The target is large ribosomal subunit protein uL24 from Thermomicrobium roseum: MAEKIVTGDEVIVIRGKDRGARGRVRQNLPREDRVIVEGVNIVKKHQRAIPGVRQAGIIEMEAPIHVSKVMLICPHCGKPTRVGFRFTETGEKVRYCKKCQQVIEKPALHRRTK

The starting binder is a 118-residue nanobody: QVQLQESGGGLVQAGGSLRLSCAGSGRTVNIEFMAWFRQAPGKEREFVSSIVWDSGETVYRDSVKGRFTIARDNAANAVYLQMNSLKPEDTAVYYCAAEDDDTGREYWGQGTQVTVSS

In silico complex, binder last:
């Protein structure tokens, strides 16, 4: 099953308290129709101390946001867009930008920062 | 809910033509695409052609380009596959597929047999 928004996509928040914010999808939660977007929907969480591992404290983390609140930013035309699906001549199902019609490739997995 | 039914298959001599139809029953709000696949005995199911519902953009596997034409009938909520210059290697069960744009659910028909005799 292909997903319209995947990990690594750039998105913009179109509804709610974070409207106008842009960020990269850190994690896709397709069973919940939610995504975790870098810098979006920040909440505070109390972490308990674990002796020898971590100290107690308040951390900030991105909470999941429903996919209906975001739009993909097309890497080719740079505009927020709805995403469609089509087939290649070999039968592969691919995403495409409904505004510029170009194929949206799956983002490369980030390996690490040097 | 969408239910797909293929028709138009049959036995035809090489060089002949057939027109497959696929009609949806029930109500669909937004169809992303409709597509044709085929499966010959002992082989994997393979892509034949597709049409993106909104744009009408068509795609064909190389082996059928110029011989097969996919077309959409908006009023009938149907898709057709005109198959010309048929060859024995086109012999297969042909399946229609559609995807609901809103839910991402895929729908498949039961298939229609096409047999091309040499």

The site centres on a target strand carrying F85, R86 and F87, with K4, K93, K98 and the acidic E89 nearby. The nanobody initially surrounds target F87 with F33, F37, F47, S50 and V59, and meets the lysines with acidic side chains. Numbering is sequential along each chain and follows no antibody scheme. All structures and binding changes here come from computation, not experiment.

Q: Is S50W with V59R an upgrade over the starting binder?

A: No, it's a predicted downgrade. Both CDR2 residues originally lie against target F87, with V59 also reaching T88 and E89. The candidate has no reliable modelled pose. Crowding is plausible, but neither mutation can be blamed alone.

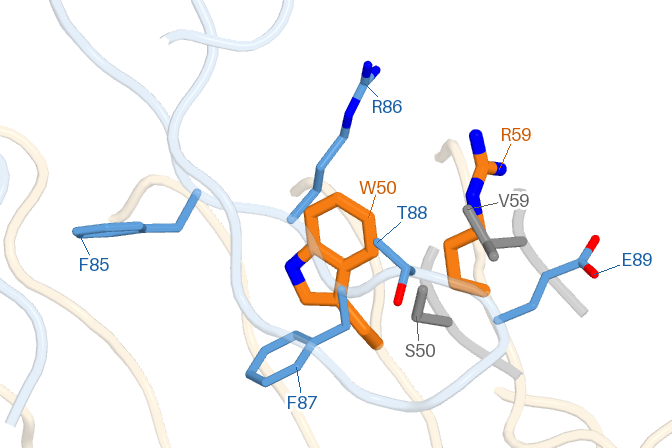
S50W and V59R near target F85 through E89, with old side chains gray, new ones orange and target residues blue. These views use one predicted model apiece and draw its polar contacts as dashes; some don't hold up in repeat predictions, and the text doesn't count them.

Q: How does V52R alter the way the binder recognises the target?

A: Predicted recognition worsens. V52 in CDR2 only grazes target F85, R86 and Y96. A long, positive arginine may sit poorly beside R86, though the resulting pose is too uncertain to tell.

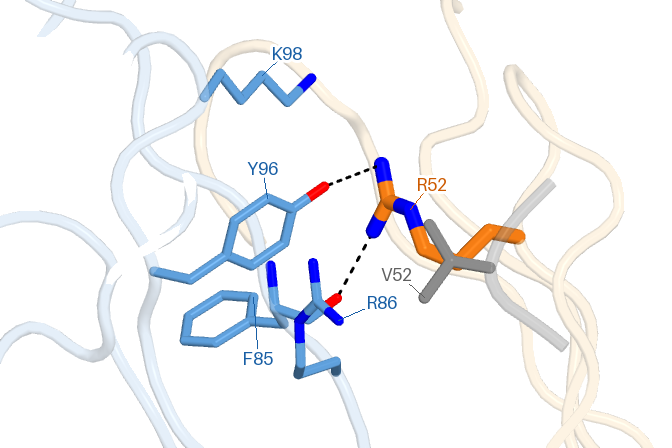
V52R with target F85, R86, Y96 and K98.

Q: Would S50G make the binder better?

A: Probably not; the prediction is worse. Glycine removes the small side chain resting on target F87 and loosens the backbone. Either could matter, but no dependable pose emerges.

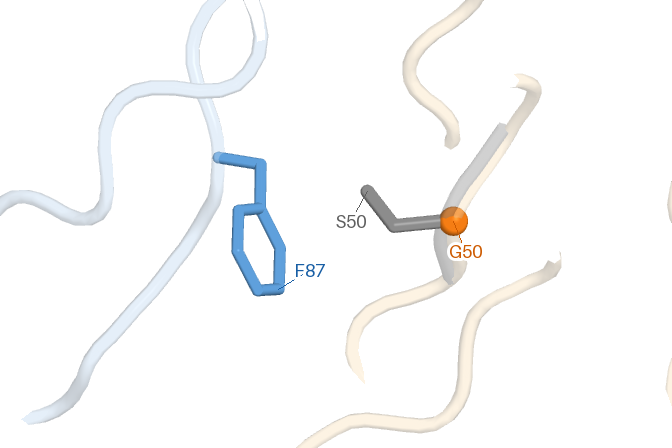
S50G laid onto the earlier pose, beside target F87.

Q: Does S50V weaken or strengthen the binder's grip?

A: It is predicted to weaken it. Hydrophobic valine seems a natural partner for target F87, yet the candidate cannot be placed with confidence. Its branched side chain may not fit where serine does.

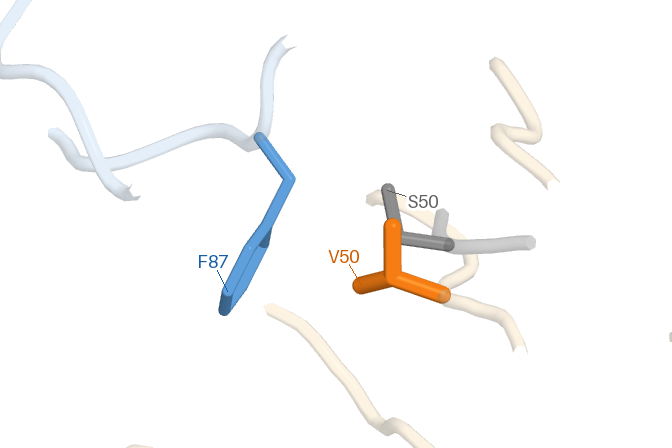
S50V beside target F87.

Q: Would the S50L candidate bind better or worse than the best design so far?

A: Worse, by prediction, again without a trustworthy pose. With glycine, valine and leucine all falling short, serine's combination of small size and polarity appears to suit this spot beside target F87.

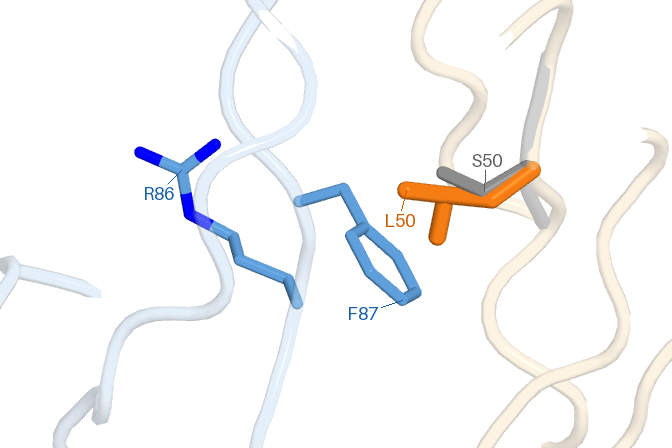
S50L laid onto the earlier pose, with target R86 and F87.

Q: Is V52D with E57P an upgrade?

A: No, it's a computed downgrade. Both CDR2 residues originally brush target R86. Aspartate could in principle pair with that arginine, while proline restricts the backbone, but the pose is unresolved and their effects cannot be separated.

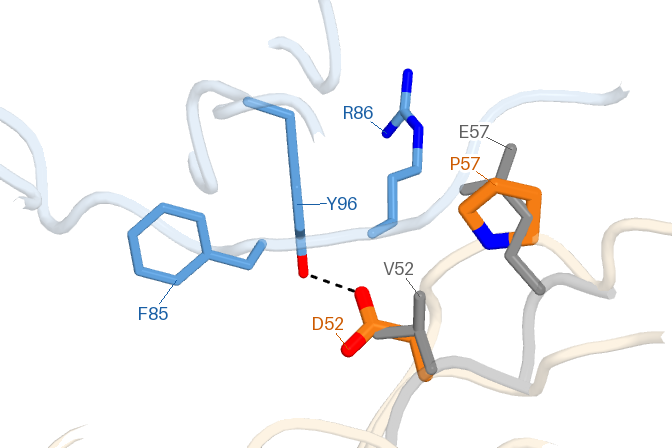
V52D and E57P near target F85, R86 and Y96.

Q: How does E99Q alter recognition?

A: Predicted recognition improves. This CDR3 position trades a salt bridge with target K93 for light contact with F85 and K93, while binder E32 gains a hydrogen bond to target Y96. Binder E106 already pairs with K93, so a neutral amide may be easier to accommodate near F85 than another charge. E99Q is carried forward.

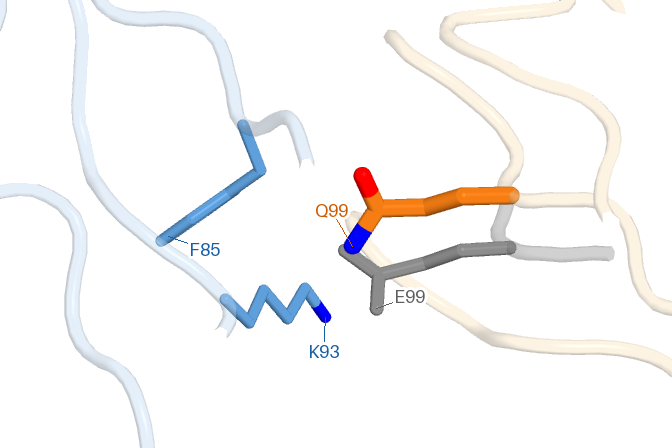
E99Q with target F85 and K93.

Q: Would F33P with V52I make the binder better?

A: Probably not; the prediction is far worse. In the best design so far, F33 in CDR1 lies against target F85, F87 and K93, and V52 meets R86. Proline removes an aromatic ring and isoleucine adds bulk, but this double mutant offers no reliable pose to explain the loss.

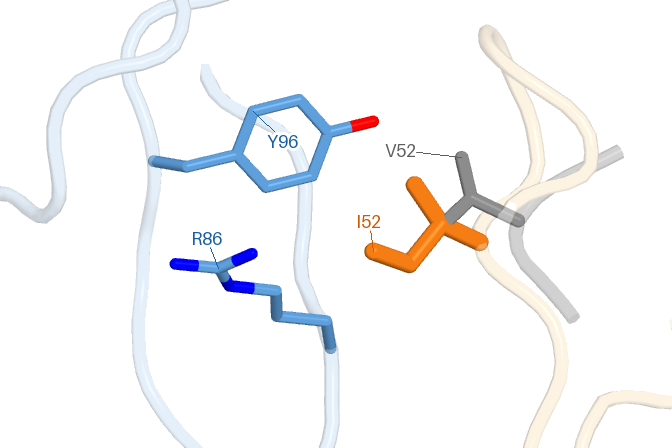
V52I with target R86 and Y96.

Q: Does E32A weaken or strengthen the grip?

A: It weakens the modelled grip. E32 in CDR1 touches target G84, hydrogen-bonds to Y96 and the F85 backbone, and forms a salt bridge with K98. Alanine, short and uncharged, keeps no lasting contact, and binder F33 also loses touch with target K93.

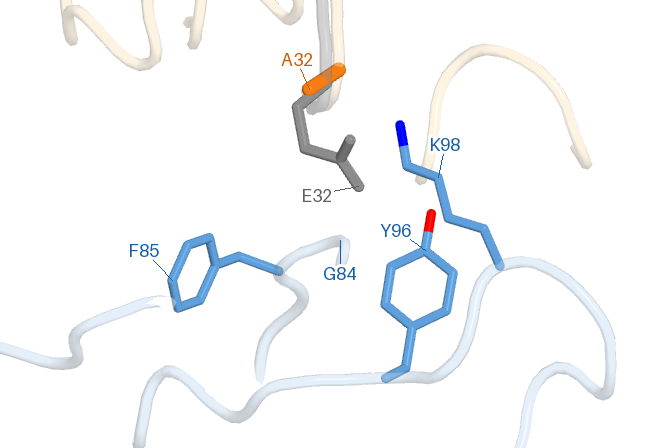
E32A with target G84, F85, Y96 and K98.

Q: Would the V59A candidate bind better or worse?

A: It is expected to bind worse. Valine spans target F87, T88 and E89, whereas alanine only skims F87. A lone methyl group seems too small to cover this patch.

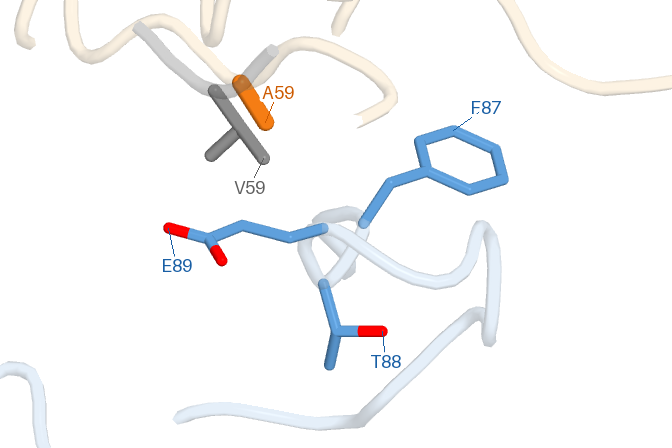
V59A with target F87, T88 and E89.

Q: Is V59F an upgrade over the best design so far?

A: No, it's a large predicted downgrade. Valine's fit against target F87 through E89 gives way to an uncertain pose. If alanine is too small here, phenylalanine is probably too bulky.

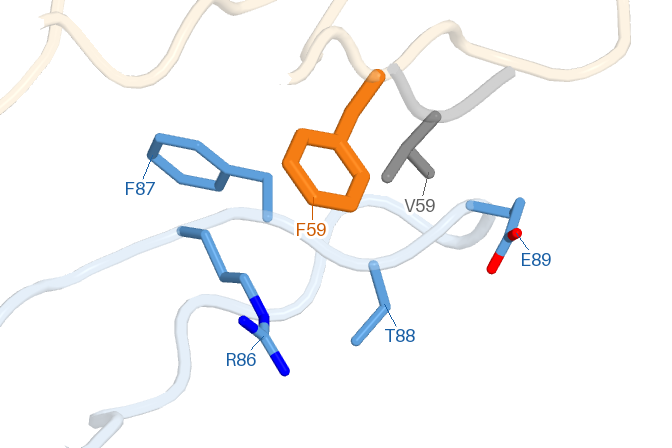
V59F beside target R86 through E89.

Q: How does F33V with D101Y alter recognition?

A: Computed recognition worsens. V33 keeps contact with target F87 but loses F85 and K93. In CDR3, Y101 leans on and hydrogen-bonds to target R82, giving up a backbone hydrogen bond to K4 and a salt bridge with K98. Binder A35 and Q99 gain packing, while E32 loses its bond to target Y96. The gains apparently fail to cover the combined losses.

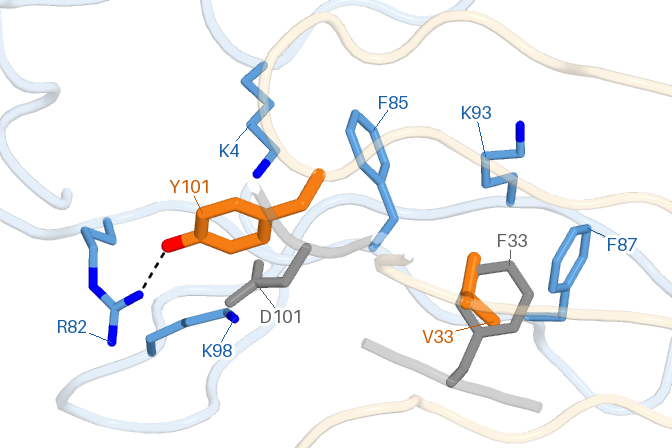
F33V and D101Y with target K4, R82, F85, F87, K93 and K98.

Q: Would G104V make the binder better?

A: Probably, yes, according to the prediction. Glycine at this CDR3 position makes no consistent contact, while valine reaches target A2, K4 and F85. Binder E32 and Q99 also settle against F85, and Q99 hydrogen-bonds to K93, although binder E57 loses a salt bridge with R86. The added nonpolar contact likely explains the gain. G104V joins E99Q.

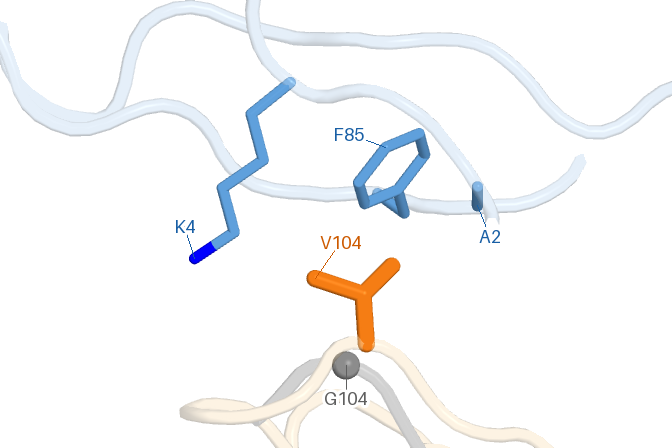
G104V with target A2, K4 and F85.

Q: Does F33Y with E57Y weaken or strengthen the grip?

A: The pair strengthens the predicted grip. Y33 keeps the ring's contacts with target F85, F87 and K93 and adds a hydrogen bond to K93. Y57 lies against target R86, which glutamate only brushed. Binder E32 gains packing against Y96 but loses its bond to the F85 backbone, and Q99 loses its bond to K93. Either tyrosine could be responsible, and both are kept.

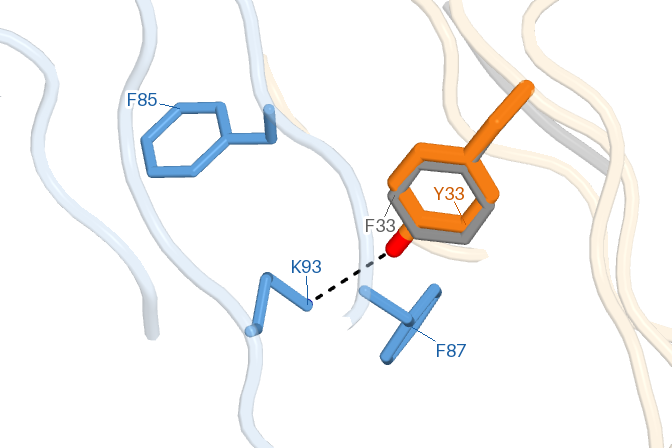
F33Y with target F85, F87 and K93.

Q: Would a candidate with Y33F and A35D bind better or worse?

A: Far worse, by prediction. F33 keeps the ring contacts but drops the hydrogen bond to target K93. In CDR1, D35 presses against target F87, which alanine hardly reached, and binder E32 loses Y96 while gaining other polar contacts. Burying a charge against a phenyl ring is usually costly, though the pair leaves the cause open.

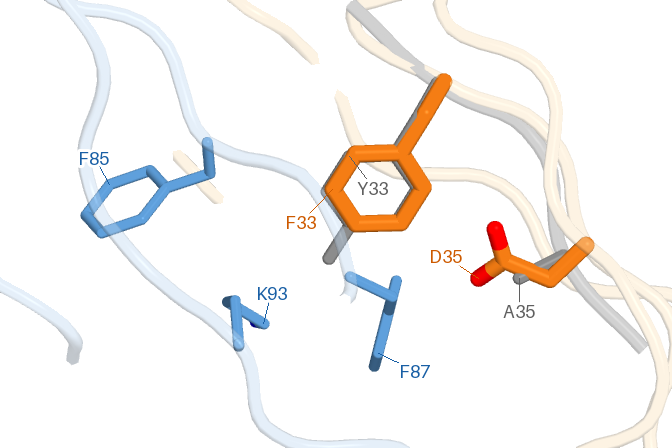
Y33F and A35D with target F85, F87 and K93.

Q: Is E106P an upgrade?

A: No, it's a predicted downgrade. E106 in CDR3 forms a salt bridge with target K93, which proline merely grazes, and binder E32's contacts rearrange. Losing the charge pair is a likely cause, perhaps along with a stiffer backbone.

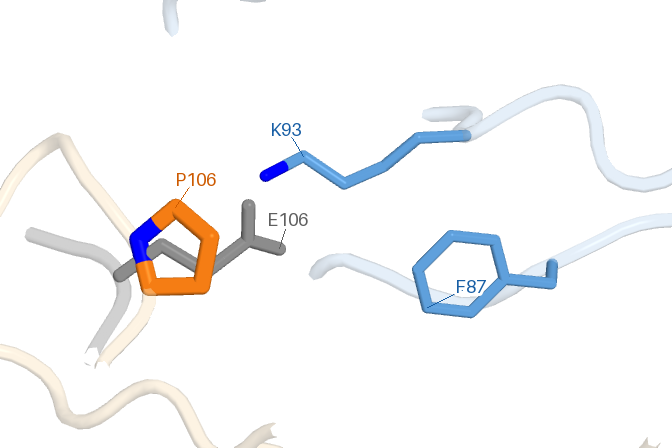
E106P with target F87 and K93.

Q: How does N30D alter recognition?

A: Predicted recognition is essentially unchanged. Neither side chain at this CDR1 position holds on to the target, so the added charge seems to have no partner. N30 stays.

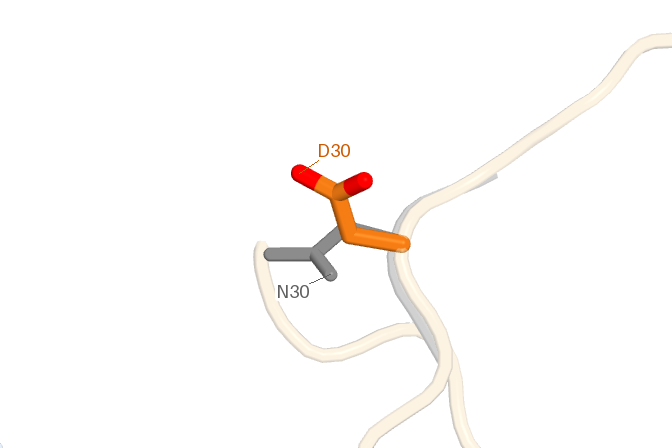
N30D, with no target residue close enough to draw.

Q: Would E106R make the binder better?

A: Probably not; it is computed to be worse. The salt bridge with target K93 becomes a close approach of positive charges, and binder Y33 loses its hydrogen bond to that lysine. New contacts, including binder D54 with target K98, apparently don't compensate. Like E106P, this argues for an acid here.

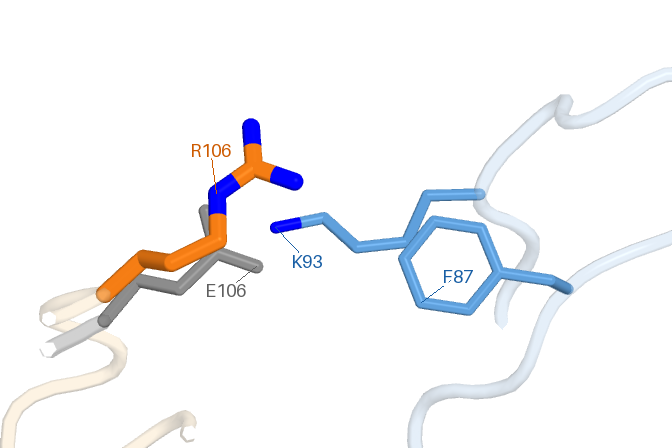
E106R with target F87 and K93.

Q: Does Y33L with A35I weaken or strengthen the grip?

A: It is predicted to weaken it greatly. L33 touches target F85, R86 and F87 but loses K93 entirely. I35 meets target F87, and binder V104 slips away from A2. The reshaped surface may fit poorly, though these contacts don't fully explain so large a drop.

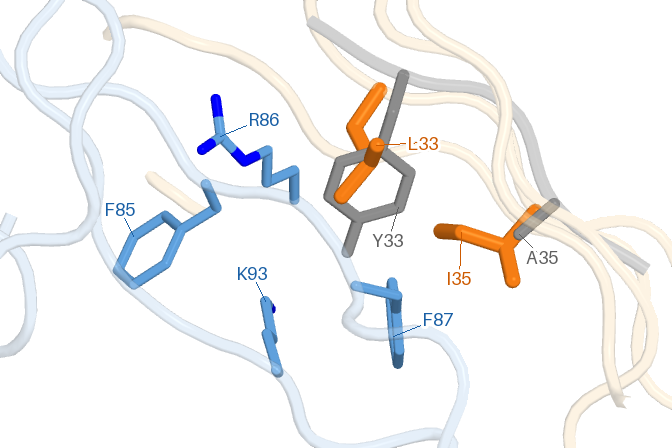
Y33L and A35I with target F85, R86, F87 and K93.

The best design overall carries F33Y, E57Y, E99Q and G104V. Its interface is confidently modelled, and it is predicted to bind far better than the start.

Its sequence is: QVQLQESGGGLVQAGGSLRLSCAGSGRTVNIEYMAWFRQAPGKEREFVSSIVWDSGYTVYRDSVKGRFTIARDNAANAVYLQMNSLKPEDTAVYYCAAQDDDTVREYWGQGTQVTVSS

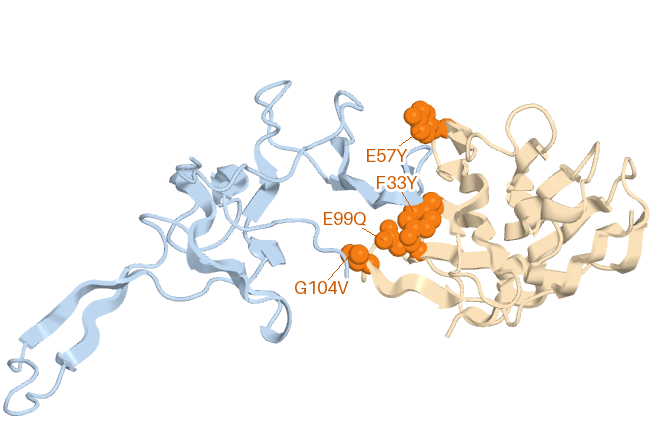
The final complex, with the target pale blue, the binder pale orange and the mutated side chains as orange spheres.

Against this target, the predictions favor a close fit around F85 and F87. An aromatic ring at binder position 33 spans both, and tyrosine there also bonds to K93. Framework residues F37 and F47, a small serine at 50 and a medium-sized valine at 59 surround target F87. Neutral Q99 and hydrophobic V104 cover target F85, with the valine extending to A2 and K4. Binder V52 and Y57 rest against R86, though Y57's benefit is only seen alongside Y33.

Around that core, the predictions favor acids with specific partners: binder E32 for target Y96 and K98, E106 for K93, and possibly D101 for K4 and K98. Negative charge alone is not enough, since position 99 does better without it and position 30 gains nothing from it. The changes to avoid are resizing 50 or 59, putting a charge at 52, and removing the acid at 32 or 106. On the weaker evidence of paired mutations, the predictions also favor keeping the ring at 33 and a small, uncharged residue at 35.